# A nanobody against glutathione S-transferase, edit by edit

The starting design is a 115-residue nanobody that rests its three binding loops (CDR1, CDR2 and CDR3) and part of its framework against a largely helical face of glutathione S-transferase. All structures and outcomes here come from a model's predictions, not from lab measurements.

Target sequence: MQGRDIISLYTFERNNPKHSQVFSGHSLPRHLARTYGLYGKDQREAALLDMVNDGVEDLRLKYIQLIYQNYESGKAAYVEALPGQLRPFENLLSKNHGGKAFIVGDHISFADYNLVELMRNHLVLAAGCLASCPLLAAYVERVSARPHLRTYLESAAHCDRPINGNGKQ

Starting nanobody: QVQLVESGGGLVQAGGSLRLSCAASGFTVEGRYMAWYRQAPGKEREWVAAIVGDGDTTKYADSVKGRFTISRDNAKNTVYLQMNSLKPEDTAVYYCYVLLVRVYWGQGTQVTVSA

The two are predicted to dock like this:
């Protein structure tokens, strides 16, 4: 239930740069994460999650720039650069139980949902983009397969919703 | 268990038509995000067309708009790509794609368009 609500919140409204400030990236997900226990087991993990999530949002801003400002002329170069942009996440996973747990720690967090949502958007943009990041690919599949999230991802509510407000993907 | 099997490729002269089929098993195509991609020799796979949702919303790459039509037949669990007015630059291996918990690909079907 919580994962579905958080992913739904991020899927459509975050990728629309003309949308209301209410859905600006960092403040709303952190509030929901604190409310639903998705912010690590202690202050150390919470700080690591903030750092990881900032990295996710840095990539999201580049993605938004491509989608809304430079899609046709910029897509090929963006996709070519993706393996390098994704490698830090692959490296983080490799250092946490060999990539078999979560991005930070042993429990799912808001940063996992944010990262997985962004990765799934990138798999639509460039279906092979995780080929050089096998831990990240397995992680995206594993988190996507969580029962409540899987039900949402397979639902009409998700599938009928455009990824980006301008229809590009 | 999830399997996508493409068919309908072949050799065709410029201006001709082909219809590709993607027979799916292990999941139901209805409502899902499904797509066709293509890969020319020495190039990355590129997106061609997609279909999603209960209303069968379709989208196309600019290079194929007006010439290609993606559709599906839920009773046959099959996705199609009707390709008209084919050009030599459409020559590629065409792949069926579905995003479920992960990406699944078919084996591909070769389309060759001669001048």
């Amino acid at each position: 239930m919580q994962g579905r609500d958080i992913i739904s919140l991020y899927t459509f409204e975050r990728n629309n740069p003309k949308h209301s400030q209410v859905f600006s990236g960092h403040s709303l997900p952190r509030h929901l994460a604190r409310t639903y226990g998705l912010y690590g087991k202690d202050q150390r993990e919470a700080a690591l999650l903030d750092m990881v999530n900032d990295g996710v949002e840095d990539l999201r801003l580049k993605y938004i720039q491509l989608i809304y400002q430079n899609y046709e002329s910029g897509k090929a170069a963006y996709v070519e650069a993706l393996p390098g942009q994704l490698r830090p996440f692959e490296n983080l996973l490799s250092k946490n139980h060999g990539g078999k747990a979560f991005i930070v720690g042993d429990h799912i967090s808001f940063a996992d949902y944010n990262l997985v949502e962004l990765m799934r958007n990138h798999l639509v943009l460039a279906a092979g983009c995780l080929a050089s990041c096998p831990l990240l690919a397995a992680y995206v599949e594993r988190v996507s397969a969580r029962p409540h999230l899987r039900t949402y991802l397979e639902s009409a509510a998700h599938c009928d919703r455009p990824i980006n407000g301008n229809g590009k993907q | 268990q999830v399997q996508l099997v493409e068919s309908g490729g072949g050799l065709v002269q410029a201006g001709g038509s082909l219809r590709l089929s993607c027979a799916a098993s292990g999941f139901t195509v209805e409502g899902r995000y499904m797509a066709w991609y293509r890969q020319a020799p020495g190039k990355e796979r590129e997106w061609v067309a997609a279909i999603v949702g209960d209303g069968d919303t379709t989208k196309y790459a600019d290079s194929v708009k007006g010439r290609f039509t993606i559709s599906r037949d839920n009773a046959k669990n099959t996705v199609y790509l009707q390709m008209n007015s084919l050009k030599p630059e459409d020559t590629a291996v065409y792949y069926c794609y579905v995003l479920l918990v992960r990406v699944y690909w078919g084996q591909g079907t070769q389309v060759t368009v001669s001048a």

Residues are numbered sequentially along each chain, not by an antibody scheme. In CDR1, R32 forms a salt bridge with target E154, and Y33 reaches target V124 and Q169. In CDR2, V52 and D54 meet target C159 and D160. CDR3 covers target R120, L123 and A127 and extends to a patch around target E141, while framework residues Y37 and W105 lean on target A127.

Each step edits the template, meaning the best design so far, which at first is the starting design.

## Polar contacts in CDR3 and CDR1

Step 1 is R102Y in CDR3, where the arginine lies against target E141 and forms a salt bridge with it. The variant scores below the template. The model cannot place it with confidence, so the tyrosine's contacts are unknown, but a neutral ring is probably a poor substitute for a charge pair.

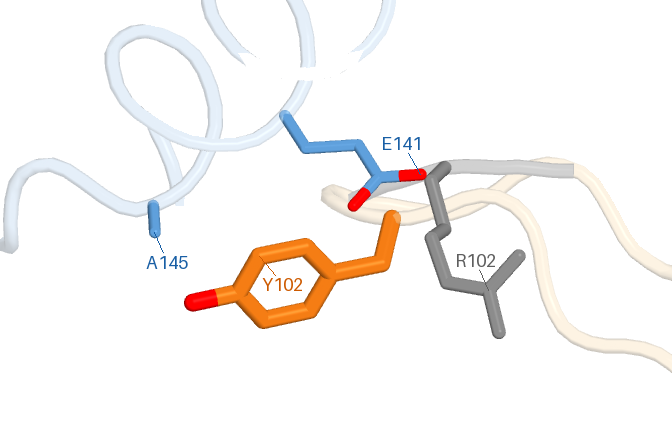
R102Y beside target E141 and A145, with the old side chain in gray, the new one in orange and target residues in blue. Each close-up shows one of several predicted models, with close polar atoms joined by dashes; only those that persist from model to model count as bonds in the text.

Step 2, Y33F, removes the hydroxyl from a CDR1 tyrosine that rests on target V124 and hydrogen-bonds to target Q169. The edit is expected to reduce affinity. No reliable pose emerges. The hydroxyl may help seat this version of the loop, though that does not make its hydrogen bond indispensable.

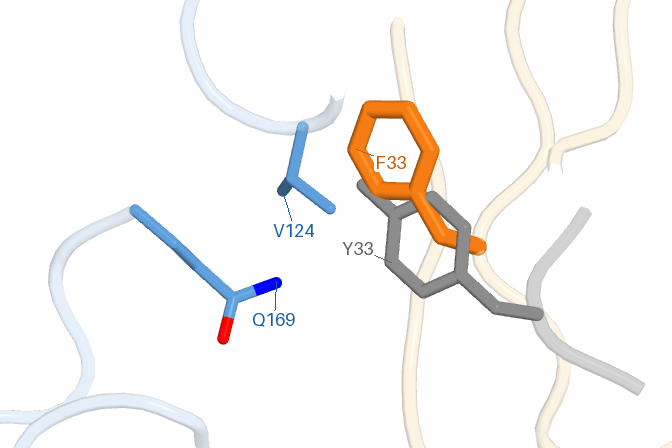
Y33F with target V124 and Q169.

Step 3 combines E30S and G31F in CDR1. E30 has no lasting contact with the target, and G31 only grazes target C159. The pair scores far above the template and replaces it.

F31 now lies across target S155, A156 and C159, while S30 makes no steady contact. The ring probably supplies the gain by covering surface that glycine leaves bare, although this step cannot separate the two edits. The gain comes despite losses: binder R32 stops packing against target E154, and the hydrogen bonds from binder Y33 to target Q169 and from binder Y37 to the backbone of target V124 disappear.

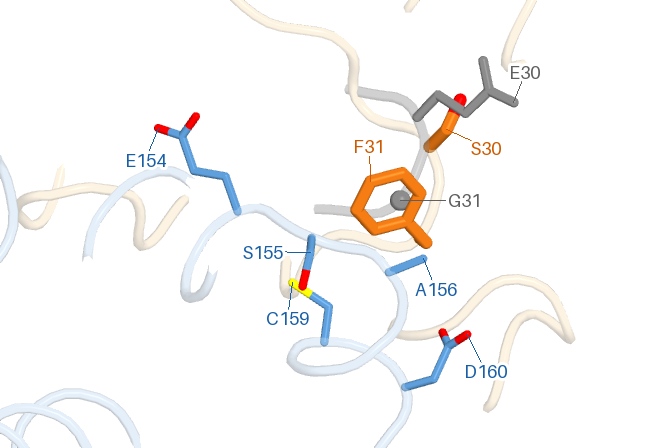
G31F and E30S near target E154, S155, A156, C159 and D160.

## The loops facing target E141, C159 and D160

Step 4 makes V101Y and R102L in CDR3. V101 nestles among target E141, S144, A145 and R150, next to the salt bridge made by R102. By the model, this variant is far less likely to bind, and its placement is uncertain. Tyrosine may crowd the valine's site and leucine cannot pair with a charge, so either edit could be responsible.

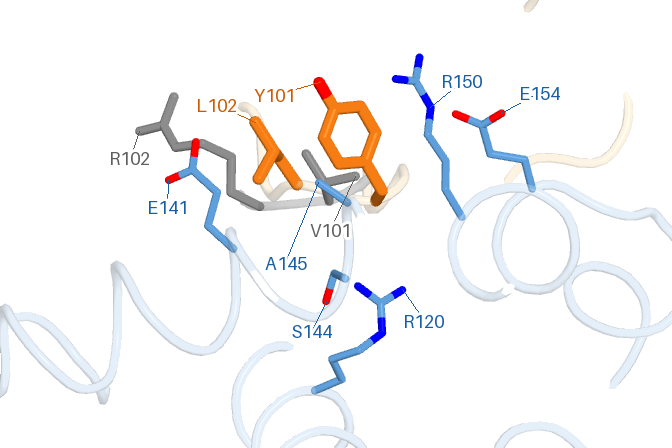
V101Y and R102L with target R120, E141, S144, A145, R150 and E154.

Step 5 pairs F31G with R102N, exchanging the ring on target S155, A156 and C159 and the arginine on target E141. The result scores far below the template. There is no trustworthy pose to inspect, and with two separate patches altered, the cost cannot be divided between them.

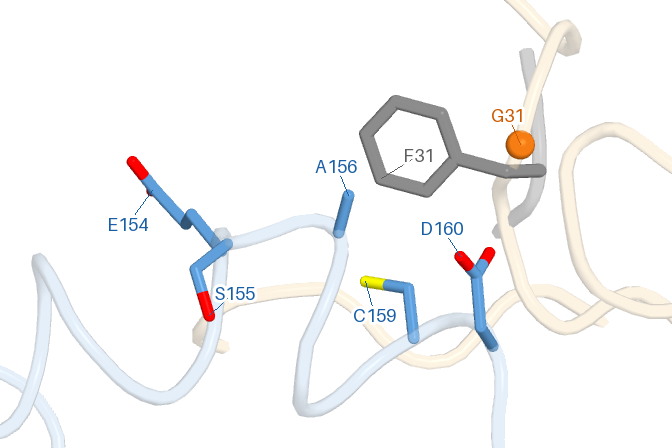
F31G beside target E154, S155, A156, C159 and D160.

Step 6 is G53S, at a CDR2 glycine that just brushes target D160. A large drop in affinity is expected. The model settles on no clear pose, so contacts offer no explanation. The loop may need a backbone shape that favors glycine, or it may lack room for a side chain.

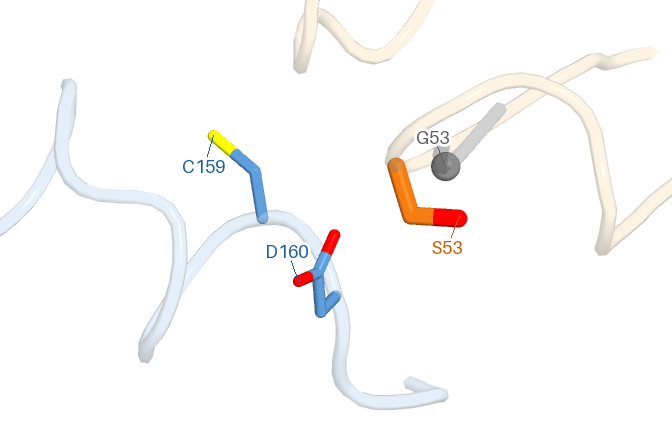
G53S next to target C159 and D160.

Step 7 makes R102N alone, again replacing the salt-bridge partner of target E141. It scores far below the template and yields no dependable pose. Asparagine is short and neutral, so it probably cannot reproduce the arginine's hold. This edit alone could account for the result of step 5, which therefore says little about binder F31.

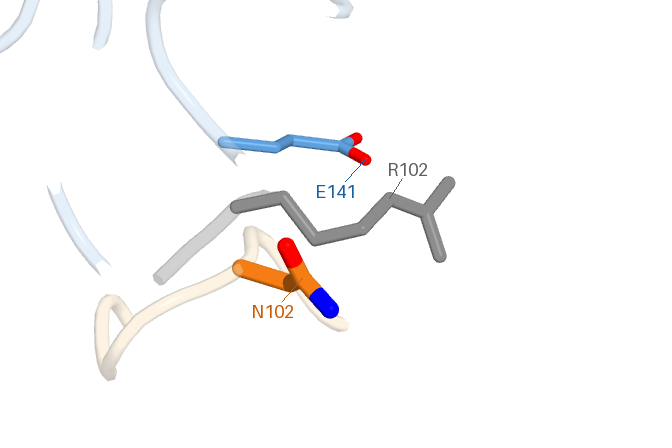
R102N with target E141.

Step 8, D54K, reverses a charge in CDR2. The aspartate hydrogen-bonds through its backbone to target D160, which puts two negative side chains close together. The edit is expected to enhance affinity, and the variant becomes the template, carrying S30 and F31 with it.

K54 keeps the backbone bond and also lies against target A156 and D160. No salt bridge appears, so the likely benefits are relief from repulsion and extra packing along the lysine's long side chain.

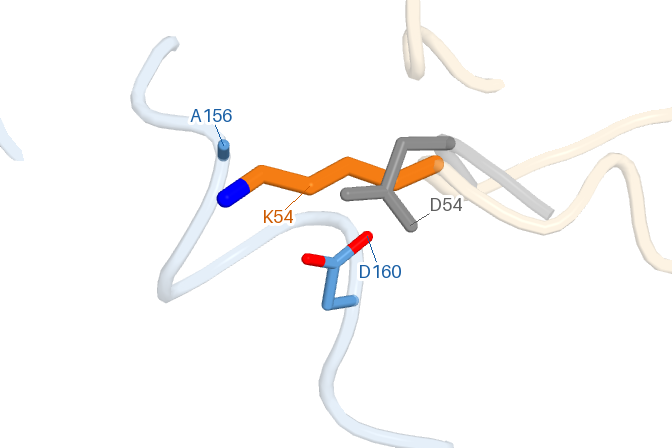
D54K beside target A156 and D160.

## Side chains along CDR1 and CDR3

Step 9 is F31I, which puts a branched aliphatic side chain in place of the ring spanning target S155, A156 and C159. The model rates this variant much less likely to bind. I31 still touches target A156 and C159 but misses S155. Binder K54 also stops packing against target D160, although binder R32 regains its packing with target E154. Hydrophobicity alone seems insufficient here, and the ring's reach and flat shape probably matter.

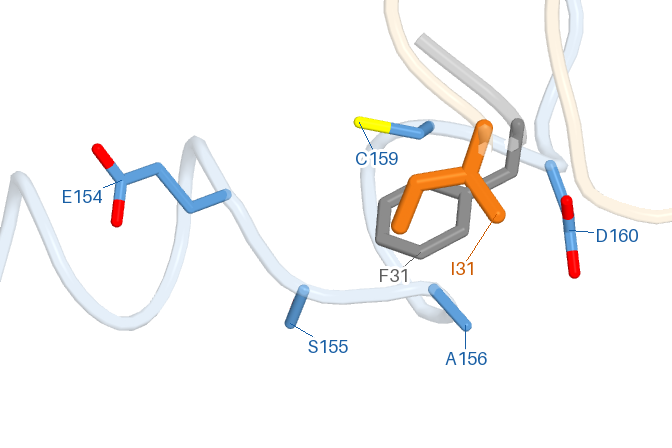
F31I with target E154, S155, A156, C159 and D160.

Step 10, Y33D, replaces the tyrosine that rests on target V124 in the current template. It scores far below that template. D33 leaves target V124 and only skims target C159. Binder V52 loses target C159 and binder K59 loses its packing against target Q169, while binder L99 picks up target L123. A short, charged residue probably cannot cover the nonpolar valine as a ring does, and the disturbance appears to spread into CDR2.

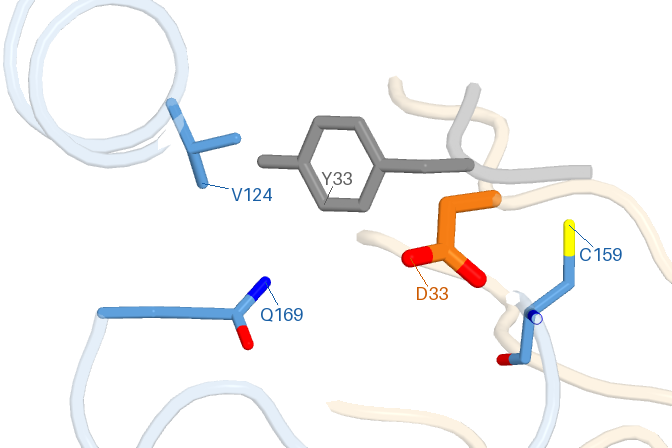
Y33D with target V124, C159 and Q169.

Step 11 changes two arginines with R32G and R102K. R32 hydrogen-bonds to the backbone of target E154, and R102 pairs with target E141. Together the edits are expected to reduce affinity sharply, and the model finds no convincing pose. Glycine gives up a side chain and may loosen CDR1, while lysine keeps the charge with a different geometry. Whether lysine alone would serve remains open.

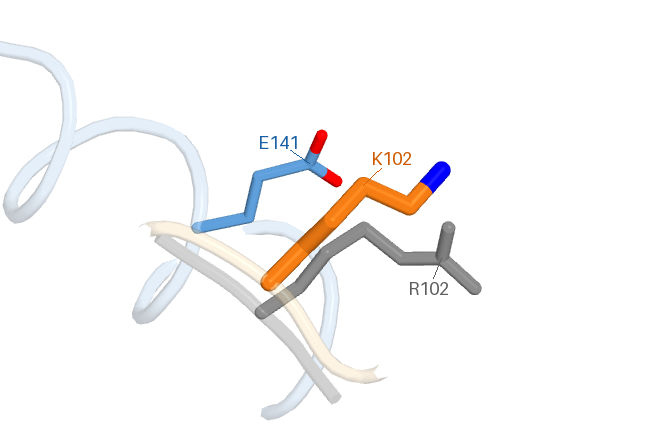
R102K beside target E141.

Step 12 tries R102T at the same salt bridge to target E141. The variant scores below the template. T102 still touches the glutamate but cannot form a charge pair with it. Tyrosine, asparagine and threonine have now each fallen short as single edits, which suggests that the salt bridge matters. The contacts do not explain why threonine costs less than asparagine.

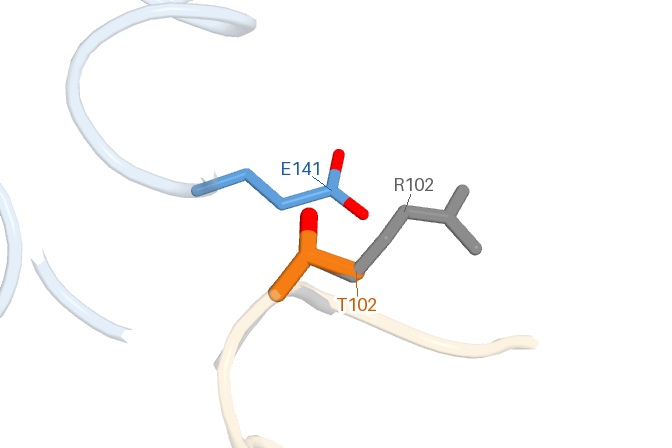
R102T beside target E141.

Step 13, F31Q, puts a flexible polar side chain where the ring covers target S155, A156 and C159. By the model, binding is less likely. Q31 keeps target A156 and C159 and adds a hydrogen bond to the backbone of target E154, but it misses S155. As with isoleucine, binder R32 gains packing with target E154 and binder K54 loses it with target D160. The new hydrogen bond may partly offset the missing ring, which would explain a smaller penalty than isoleucine's.

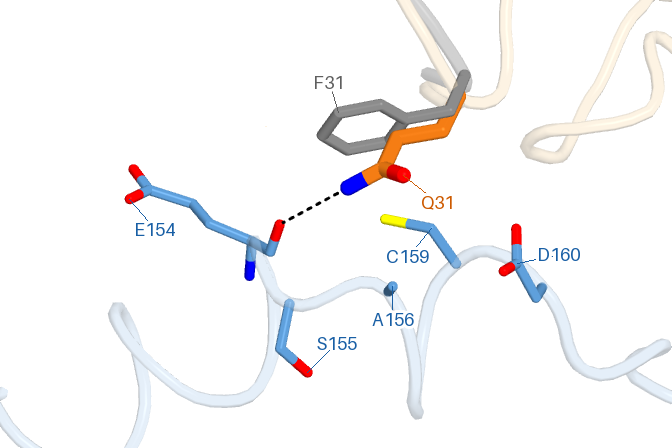
F31Q with target E154, S155, A156, C159 and D160.

Step 14 is V101L, adding one carbon to the side chain that sits among target E141, S144, A145 and R150. Affinity is expected to fall. L101 keeps those contacts except for E141, and binder L99 gains target L123. Farther away, binder F31 loses target S155 and binder V52 loses target C159. The site seems sized for valine, with a longer residue perhaps nudging the other loops out of place.

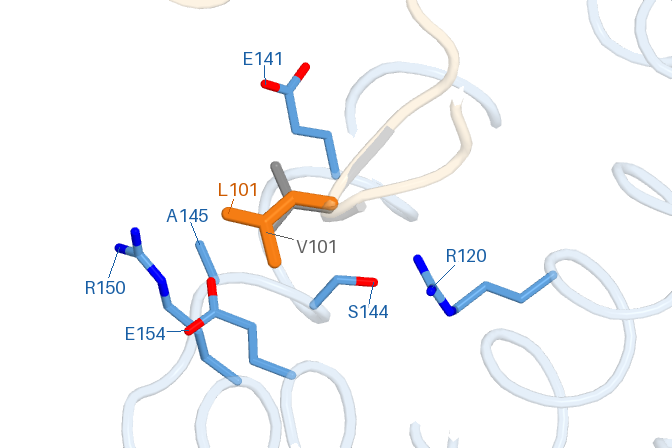
V101L among target R120, E141, S144, A145, R150 and E154.

Step 15 makes Y97G at the start of CDR3, where the tyrosine hydrogen-bonds to the backbone of target L123 and leans on target A127. The variant scores far below the template. G97 holds no steady contact, and the nanobody shifts on the target. Binder F31, Y37 and V52 lose target S155, A127 and C159, respectively, while binder R32, Y33 and W47 settle against target C159, Q169 and Y71. The tyrosine probably helps set the orientation of the whole binder.

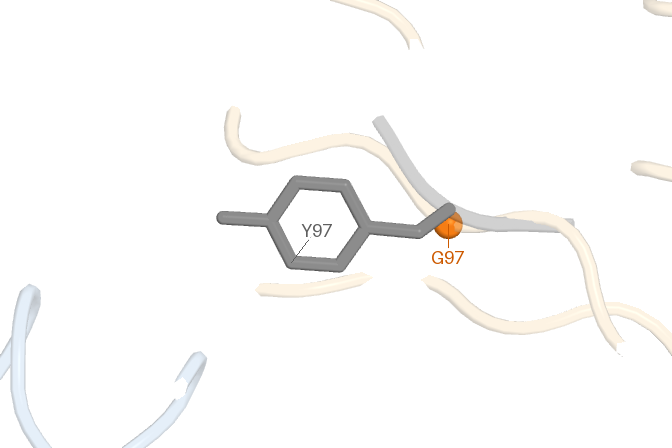
Y97G, with the old binder laid onto the new pose and no target residue near enough to be drawn.

## The whole interface

The best design is the template from step 8, which carries E30S, G31F and D54K. It scores far above the starting design, and the model is confident in its interface.

Final nanobody: QVQLVESGGGLVQAGGSLRLSCAASGFTVSFRYMAWYRQAPGKEREWVAAIVGKGDTTKYADSVKGRFTISRDNAKNTVYLQMNSLKPEDTAVYYCYVLLVRVYWGQGTQVTVSA

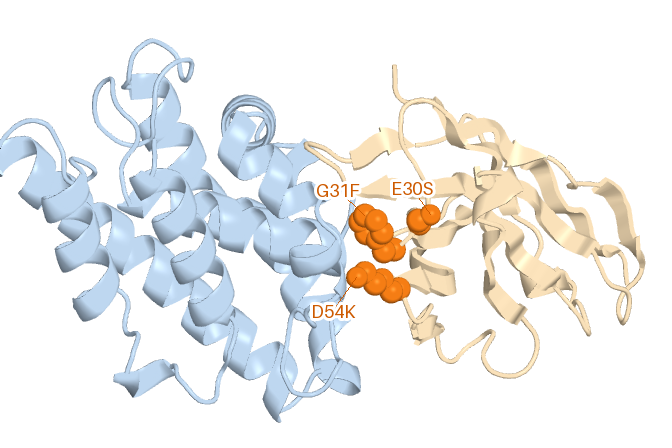
The final complex, with the target in pale blue, the binder in pale orange and the side chains that differ from the start as orange spheres.

On the patch formed by target S155, A156 and C159, the predictions favor a broad ring, with phenylalanine the best residue tried at binder position 31. Beside target D160, they prefer lysine to an acidic residue at binder position 54, and glycine to serine at 53. They also favor tyrosine at binder position 33, over target V124.

In CDR3, the predictions favor tyrosine at 97 against target L123 and A127, a compact valine at 101, and arginine at 102 to pair with target E141. They argue against removing the rings at binder positions 31, 33 and 97, adding bulk at 53 or 101, and neutralizing 102.